Sequence variants of a minibinder against an MFT-like protein

The target is an MFT-like protein from Mesangiospermae.

Target sequence: MAASVDPLVVGRVIGEVLDMFVPSVNMSVYYGPKHVTNGCDIKPSMAVNPPKITLTGHTDELYTLIMIDPDAPSPSEPSMREWIHWMVLDIPGGTNPTRGKEILPYMGPRPPVGIHRYILVLFQQKASLGMVEQPPTRANFNTRFFAGHFNLGLPVATIYFNSQKEPANRRR

Starting minibinder sequence: MRDEYEETFLGTEFAEQVEGSRISDAEVLRYIVRWLSLHYGPQDIDDYRLDIREDEDEDGEPVVNIYLLKRRQ

Here is the predicted structure of the unmutated complex.
Amino acid sequence: MAASVDPLVVGRVIGEVLDMFVPSVNMSVYYGPKHVTNGCDIKPSMAVNPPKITLTGHTDELYTLIMIDPDAPSPSEPSMREWIHWMVLDIPGGTNPTRGKEILPYMGPRPPVGIHRYILVLFQQKASLGMVEQPPTRANFNTRFFAGHFNLGLPVATIYFNSQKEPANRRR
Amino acid sequence: MRDEYEETFLGTEFAEQVEGSRISDAEVLRYIVRWLSLHYGPQDIDDYRLDIREDEDEDGEPVVNIYLLKRRQ
Repeated sequence: MAASVDPLVVGRVIGEVLDMFVPSVNMSVYYGPKHVTNGCDIKPSMAVNPPKITLTGHTDELYTLIMIDPDAPSPSEPSMREWIHWMVLDIPGGTNPTRGKEILPYMGPRPPVGIHRYILVLFQQKASLGMVEQPPTRANFNTRFFAGHFNLGLPVATIYFNSQKEPANRRR
Repeated sequence: MRDEYEETFLGTEFAEQVEGSRISDAEVLRYIVRWLSLHYGPQDIDDYRLDIREDEDEDGEPVVNIYLLKRRQ
């Protein structure tokens, strides 16, 4: 019973950002040689460019991927929760985000204060989404509302990592 | 009849992320028990407690260590 409780529940990703879901798609996330696992640390300098993401599924299935930070601008006073870093629609199953429609370009982690969670959330679409406007701001994005509005249901995969501002001198 | 608890370590969180959280420890417990119910059959939430212990990680960063307590029968 013990250590099998989902890290997303312990990490409060489920509850704060997402409702409980049953994972049904394998999503693989790499920044360079680093395999991203739930709760791992990723330096901002390793995450300047979009991660390599692959997902399972058939090419006639379509997916929405978002990346969000619920801890912006700081985890103790997250007044801009959630900050959306990336939004890609219409990703064919078995492929990657470059095959999708990028509504909001990838913005790498730039946490100004404290240790922030960065959450990659995957939803399965029922059909190609119609016209989806780019959010007017990245601040105060509401993942639950977005998913409800576009009838995306519950997530099919989620992975998060932690990131914090890097020291100026890396020799130490 | 003694109330004894079986203790299970669930994981560690950064204290500042817990401080900024909009969900309470009671809500977290409800999600945990719901997770257990999905995997092990119906669970009675009254048999469970969440125990949050303050600590520091290896770099001195404040953390909390989260334990699930289950009442023994």

The structures and the effects of every sequence change are inferred from computational predictions rather than measured.

The first design carries Arg34Met, in the binder's second helix, and predicted affinity increases greatly. Both side chains lie against target Met20, so the partner is unchanged. An uncharged, flexible methionine probably suits this nonpolar neighbour better than a charged arginine does. This design becomes the parent sequence, on which subsequent swaps are made.

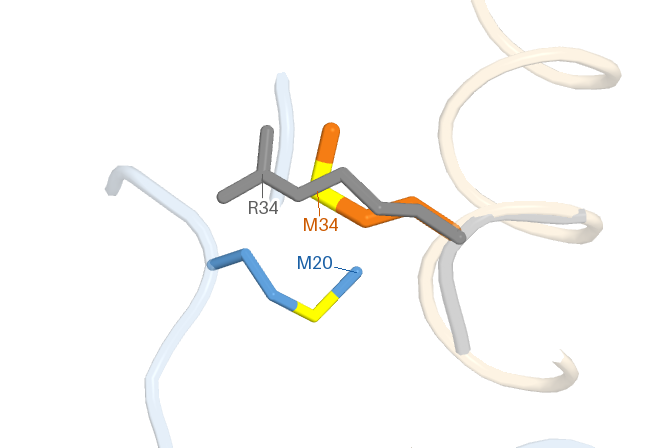
Arg34Met beside target Met20, with the old side chain in gray, the new one in orange and the target residue in blue. Throughout, dashed lines are the polar contacts of just the one model drawn; the discussion ignores those that don't recur across predictions.

The double swap Glu6Trp/Glu16Asn is predicted to be strongly deleterious. Binder Glu6, in the first strand, has no consistent target contact, whereas Glu16, in the first helix, rests against target Pro75 and Gly114 and hydrogen bonds to the backbone of Ile115. The variant cannot be placed reliably on the target. The shorter asparagine may fail to reach these partners, but its effect cannot be separated from that of the tryptophan. Neither swap is kept.

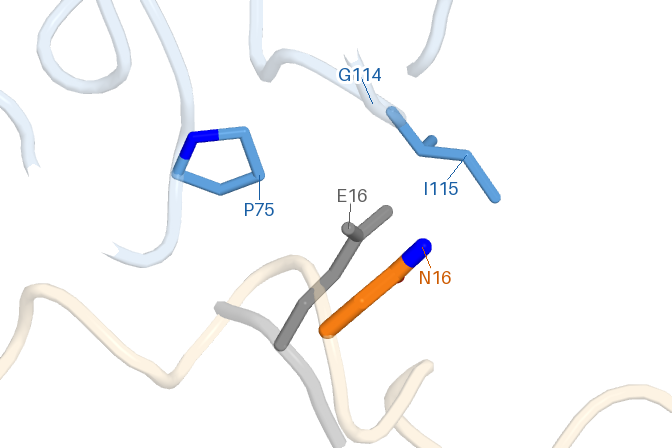
Glu16Asn laid onto the parent's pose, with target Pro75, Gly114 and Ile115.

With Leu36Pro, the modelled interface deteriorates sharply. The leucine sits in the second helix and touches target Met1, and its replacement leaves no dependable binding arrangement. Proline lacks the backbone amide hydrogen that helical bonding requires, so it plausibly distorts a helix that presents several interface residues. Leucine stays.

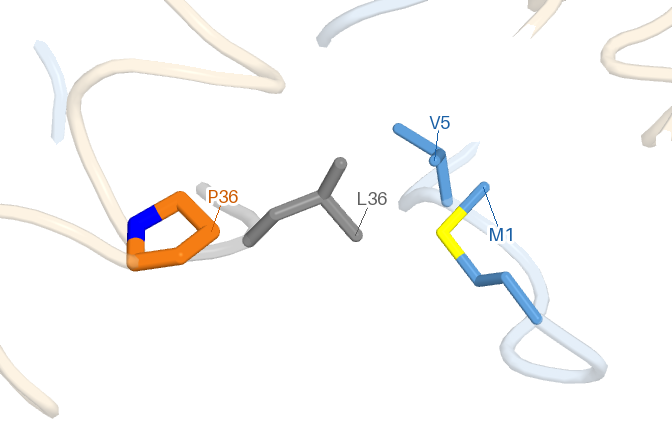
Leu36Pro superimposed on the parent's pose, near target Met1 and Val5.

Glu6Leu/Glu61Ser produces a large decrease in predicted affinity. Binder Glu61, in the third strand, lies against target Ile115, while Glu6 has no regular partner, and the variant's position on the target is uncertain. Serine may be too short to cover Ile115. However, both designs that replace Glu6 fare badly, so a role for that residue in the binder's own fold is also possible. The pair is discarded.

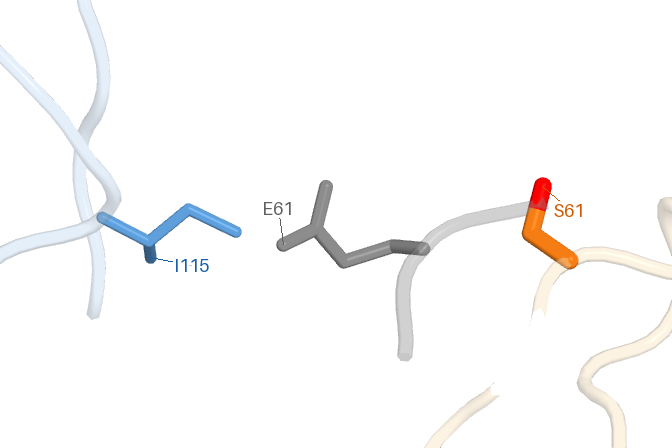
Glu61Ser laid onto the parent's pose, next to target Ile115.

Tyr40Thr, in the second helix, is predicted to be highly deleterious. The tyrosine only grazes target Ala3 in the parent sequence, yet the threonine variant yields no convincing complex. So slight a contact does not explain the result, although the smaller, β-branched threonine could destabilize the helix or its packing. Tyrosine is retained.

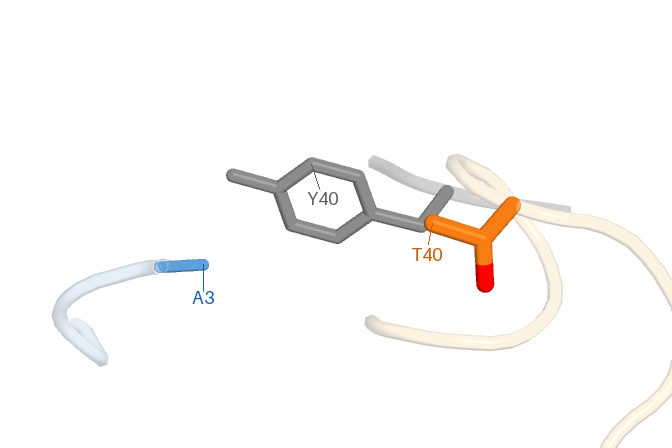
Tyr40Thr overlaid on the parent's pose, with target Ala3.

The next design carries Glu16Arg alone, and predicted affinity falls steeply. No reliable placement emerges to show what becomes of the glutamate's contacts with target Pro75, Gly114 and Ile115. Arginine is longer and oppositely charged, and its side chain donates hydrogen bonds where glutamate accepts them, so it probably cannot reproduce the bond to the Ile115 backbone. The parent sequence keeps Glu16.

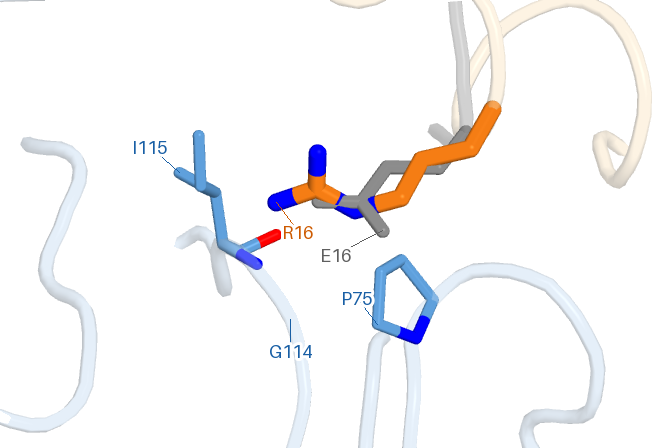
Glu16Arg laid onto the parent's pose, among target Pro75, Gly114 and Ile115.

Met34Glu causes the modelled interface to deteriorate markedly. The glutamate still lies against target Met20, as methionine and arginine do. Methionine thus outperforms both a positive and a negative residue here, which suggests that this patch prefers a nonpolar partner to a charge of either sign. Met34 remains in the binder.

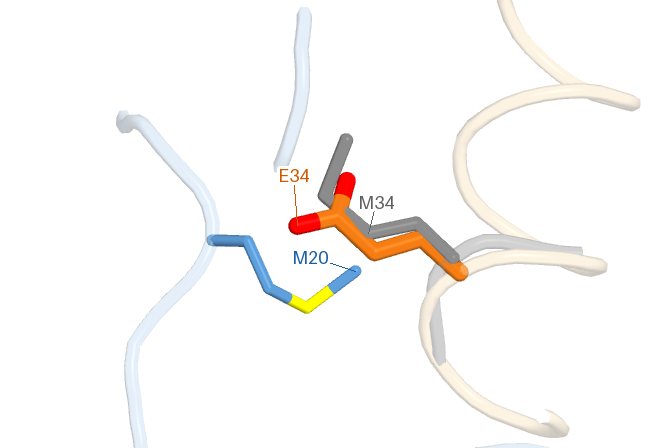
Met34Glu beside target Met20.

In the first strand, Glu13Gln is predicted to be beneficial. The parent's glutamate rests against target Val10 and Gly11. Glutamine instead lies along Gly11 and Arg12 and hydrogen bonds to both, reaching Gly11 through its backbone. Elsewhere, binder Val18 gains contact with target Arg12, and binder Leu36 parts from target Met1. The amide can both donate and accept hydrogen bonds, which may suit this mix of backbone and side-chain partners. The design becomes the parent sequence.

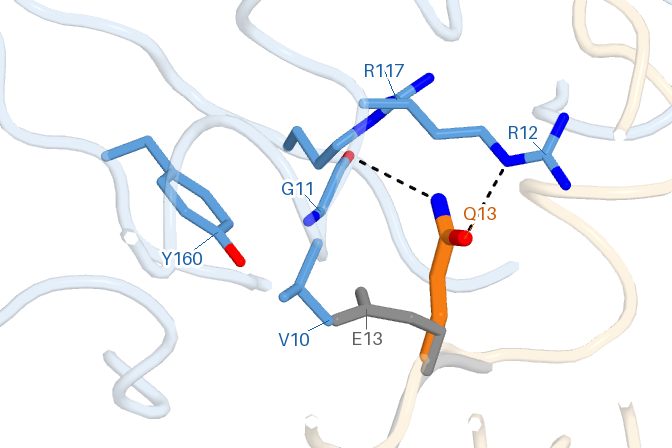
Glu13Gln with target Val10, Gly11, Arg12, Arg117 and Tyr160.

Thr8Ser, in the same strand, leaves predicted affinity essentially unchanged. Threonine makes no persistent contact with the target, and serine only brushes target Ala3. Removing a methyl group at this peripheral position appears to matter little, and the swap is not carried forward.

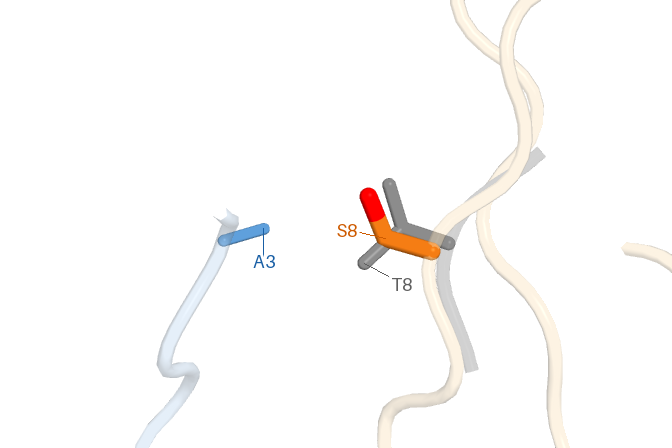
Thr8Ser near target Ala3.

Trp35Asn, in the second helix, is predicted to be about neutral. The tryptophan spreads across target Ser4, Val5, Asp6, Val9 and Met20. Asparagine keeps the Val9 contact and hydrogen bonds to the Asp6 backbone, while binder Leu38 gains contact with target Val22. These additions may offset the loss of the broad ring surface. The parent sequence retains tryptophan.

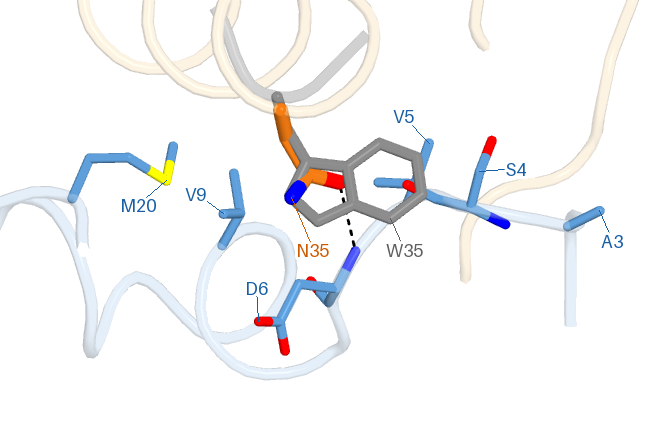
Trp35Asn with target Ala3, Ser4, Val5, Asp6, Val9 and Met20.

For Gly20Asn/Ile66Trp, predicted affinity decreases substantially. Binder Gly20 ends the first helix and makes a backbone hydrogen bond to target Arg81, whereas asparagine rests on target Pro75. In the third strand, Ile66 scarcely reaches target Val10, and tryptophan packs against it. Binder Leu10 shifts from target Val5 to Asp6 and Val10, and binder Gln13 trades its hydrogen bonds with target Gly11 and Arg12 for one to the Val10 backbone. The added bulk may displace a favorable polar network, although neither swap can be blamed alone. Both are dropped.

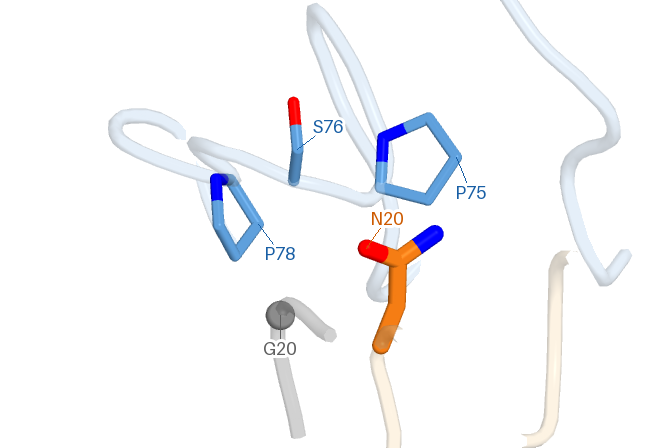
Gly20Asn with target Pro75, Ser76 and Pro78.

The modelled interface deteriorates severely with Trp35Leu. Leucine still touches target Asp6, Val9 and Met20 but no longer covers Ser4 or Val5. Binder Leu38 also loses target Met20, while binder Tyr31 gains target Val9. Since asparagine is tolerated here, hydrophobicity alone does not seem to be the requirement. Leucine may give up the ring's coverage without supplying a compensating hydrogen bond, and it is not adopted.

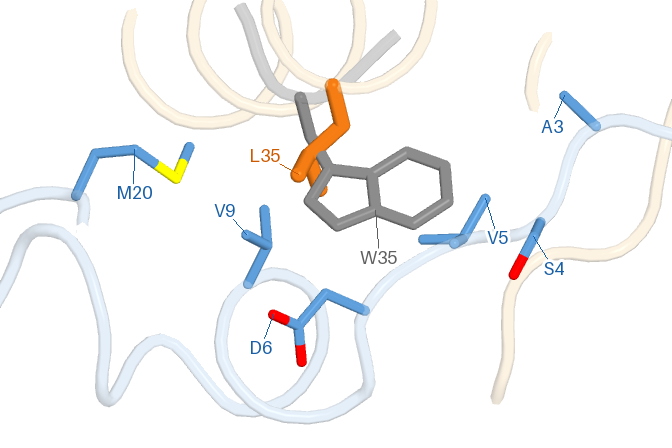
Trp35Leu with target Ala3, Ser4, Val5, Asp6, Val9 and Met20.

Tyr31Arg, one turn earlier in the second helix, is predicted to be strongly deleterious. The tyrosine lies over target Ile14, Gly15 and Met20, and the arginine variant has no well-defined position on the target. A flexible, charged side chain is probably a poor substitute for an aromatic ring on this largely nonpolar surface. The parent sequence is unchanged.

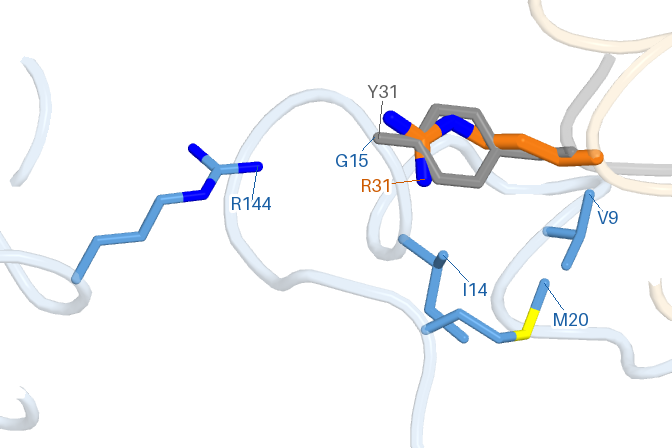
Tyr31Arg superimposed on the parent's pose, with target Val9, Ile14, Gly15, Met20 and Arg144.

With Val28Tyr/Glu61Asn, the modelled interface improves. Binder Val28, in the second helix, contacts only target Arg12, whereas tyrosine also reaches Val10 and hydrogen bonds to its backbone. Binder Asn61 lies against target Ile115, as the glutamate does. Meanwhile, binder Ser21 and Ile23 lose their packing against target Arg12, and binder Tyr31 loses target Met20. The tyrosine's reach and hydroxyl group offer a plausible explanation, but no design separates the two swaps. Both enter the parent sequence.

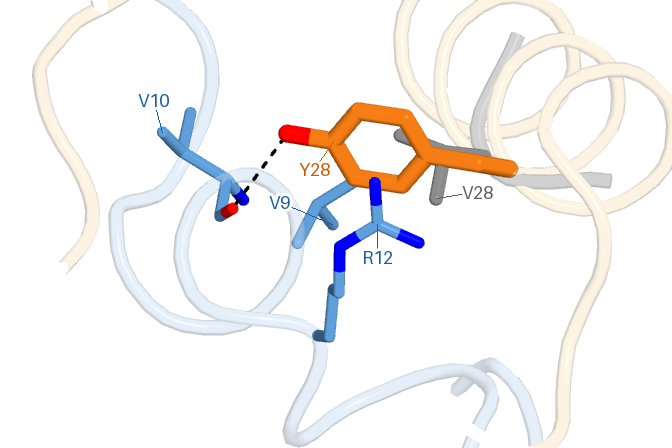
Val28Tyr with target Val9, Val10 and Arg12.

Ile23Glu, in the loop between the helices, is predicted to be roughly neutral. Glutamate preserves the isoleucine's contacts with target Gly15 and Glu16, and adds a salt bridge to target Arg12 and a hydrogen bond to the target Glu16 backbone. It also brings its negative charge close to that same glutamate. Binder Val18 loses target Arg12, and binder Gly20 loses its bond to target Arg81, although binder Arg22 no longer sits near that arginine's like charge. Gains and losses appear to cancel, and isoleucine is kept.

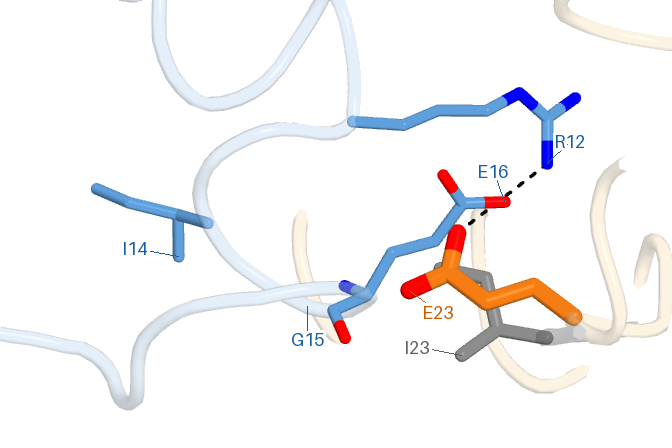
Ile23Glu with target Arg12, Ile14, Gly15 and Glu16.

The best design overall carries Glu13Gln/Val28Tyr/Arg34Met/Glu61Asn. Its interface is modelled with confidence, and its predicted affinity is far higher than that of the starting sequence.

Final sequence: MRDEYEETFLGTQFAEQVEGSRISDAEYLRYIVMWLSLHYGPQDIDDYRLDIREDEDEDGNPVVNIYLLKRRQ

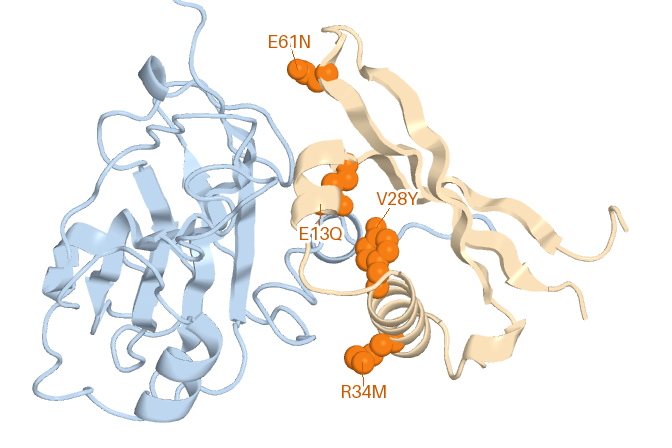
The final complex, with the target in pale blue, the binder in pale orange and the side chains that differ from the start as orange spheres.

Against this target, the predictions favor a binder whose second helix presents aromatic and nonpolar side chains to the target's N-terminal region. Binder Tyr31 covers target Ile14 and Gly15, Met34 and Leu38 meet target Met20, and Trp35 spans target Ser4, Val5, Asp6, Val9 and Met20. Position 35 also accepts an asparagine that bonds to the target backbone. Around target Val10, Gly11 and Arg12, the models favor hydrogen-bonding partners, notably glutamine at binder position 13, with binder Ser21 and Asp25 also engaging Arg12. Tyrosine at position 28 joins this group, although its benefit is seen only together with Asn61. On the patch around target Ile115, binder Glu16 and Gln17 bond to the backbone while Phe14 and Asn61 supply packing.

The predictions disfavor charge at binder position 34, arginine at 16 or 31, leucine at 35, proline at 36 and threonine at 40. They also disfavor enlarging positions 20 and 66 together, and suggest caution at Glu6, which is replaced only in paired swaps. Residues with little target contact, such as Tyr40, are therefore not always free to change.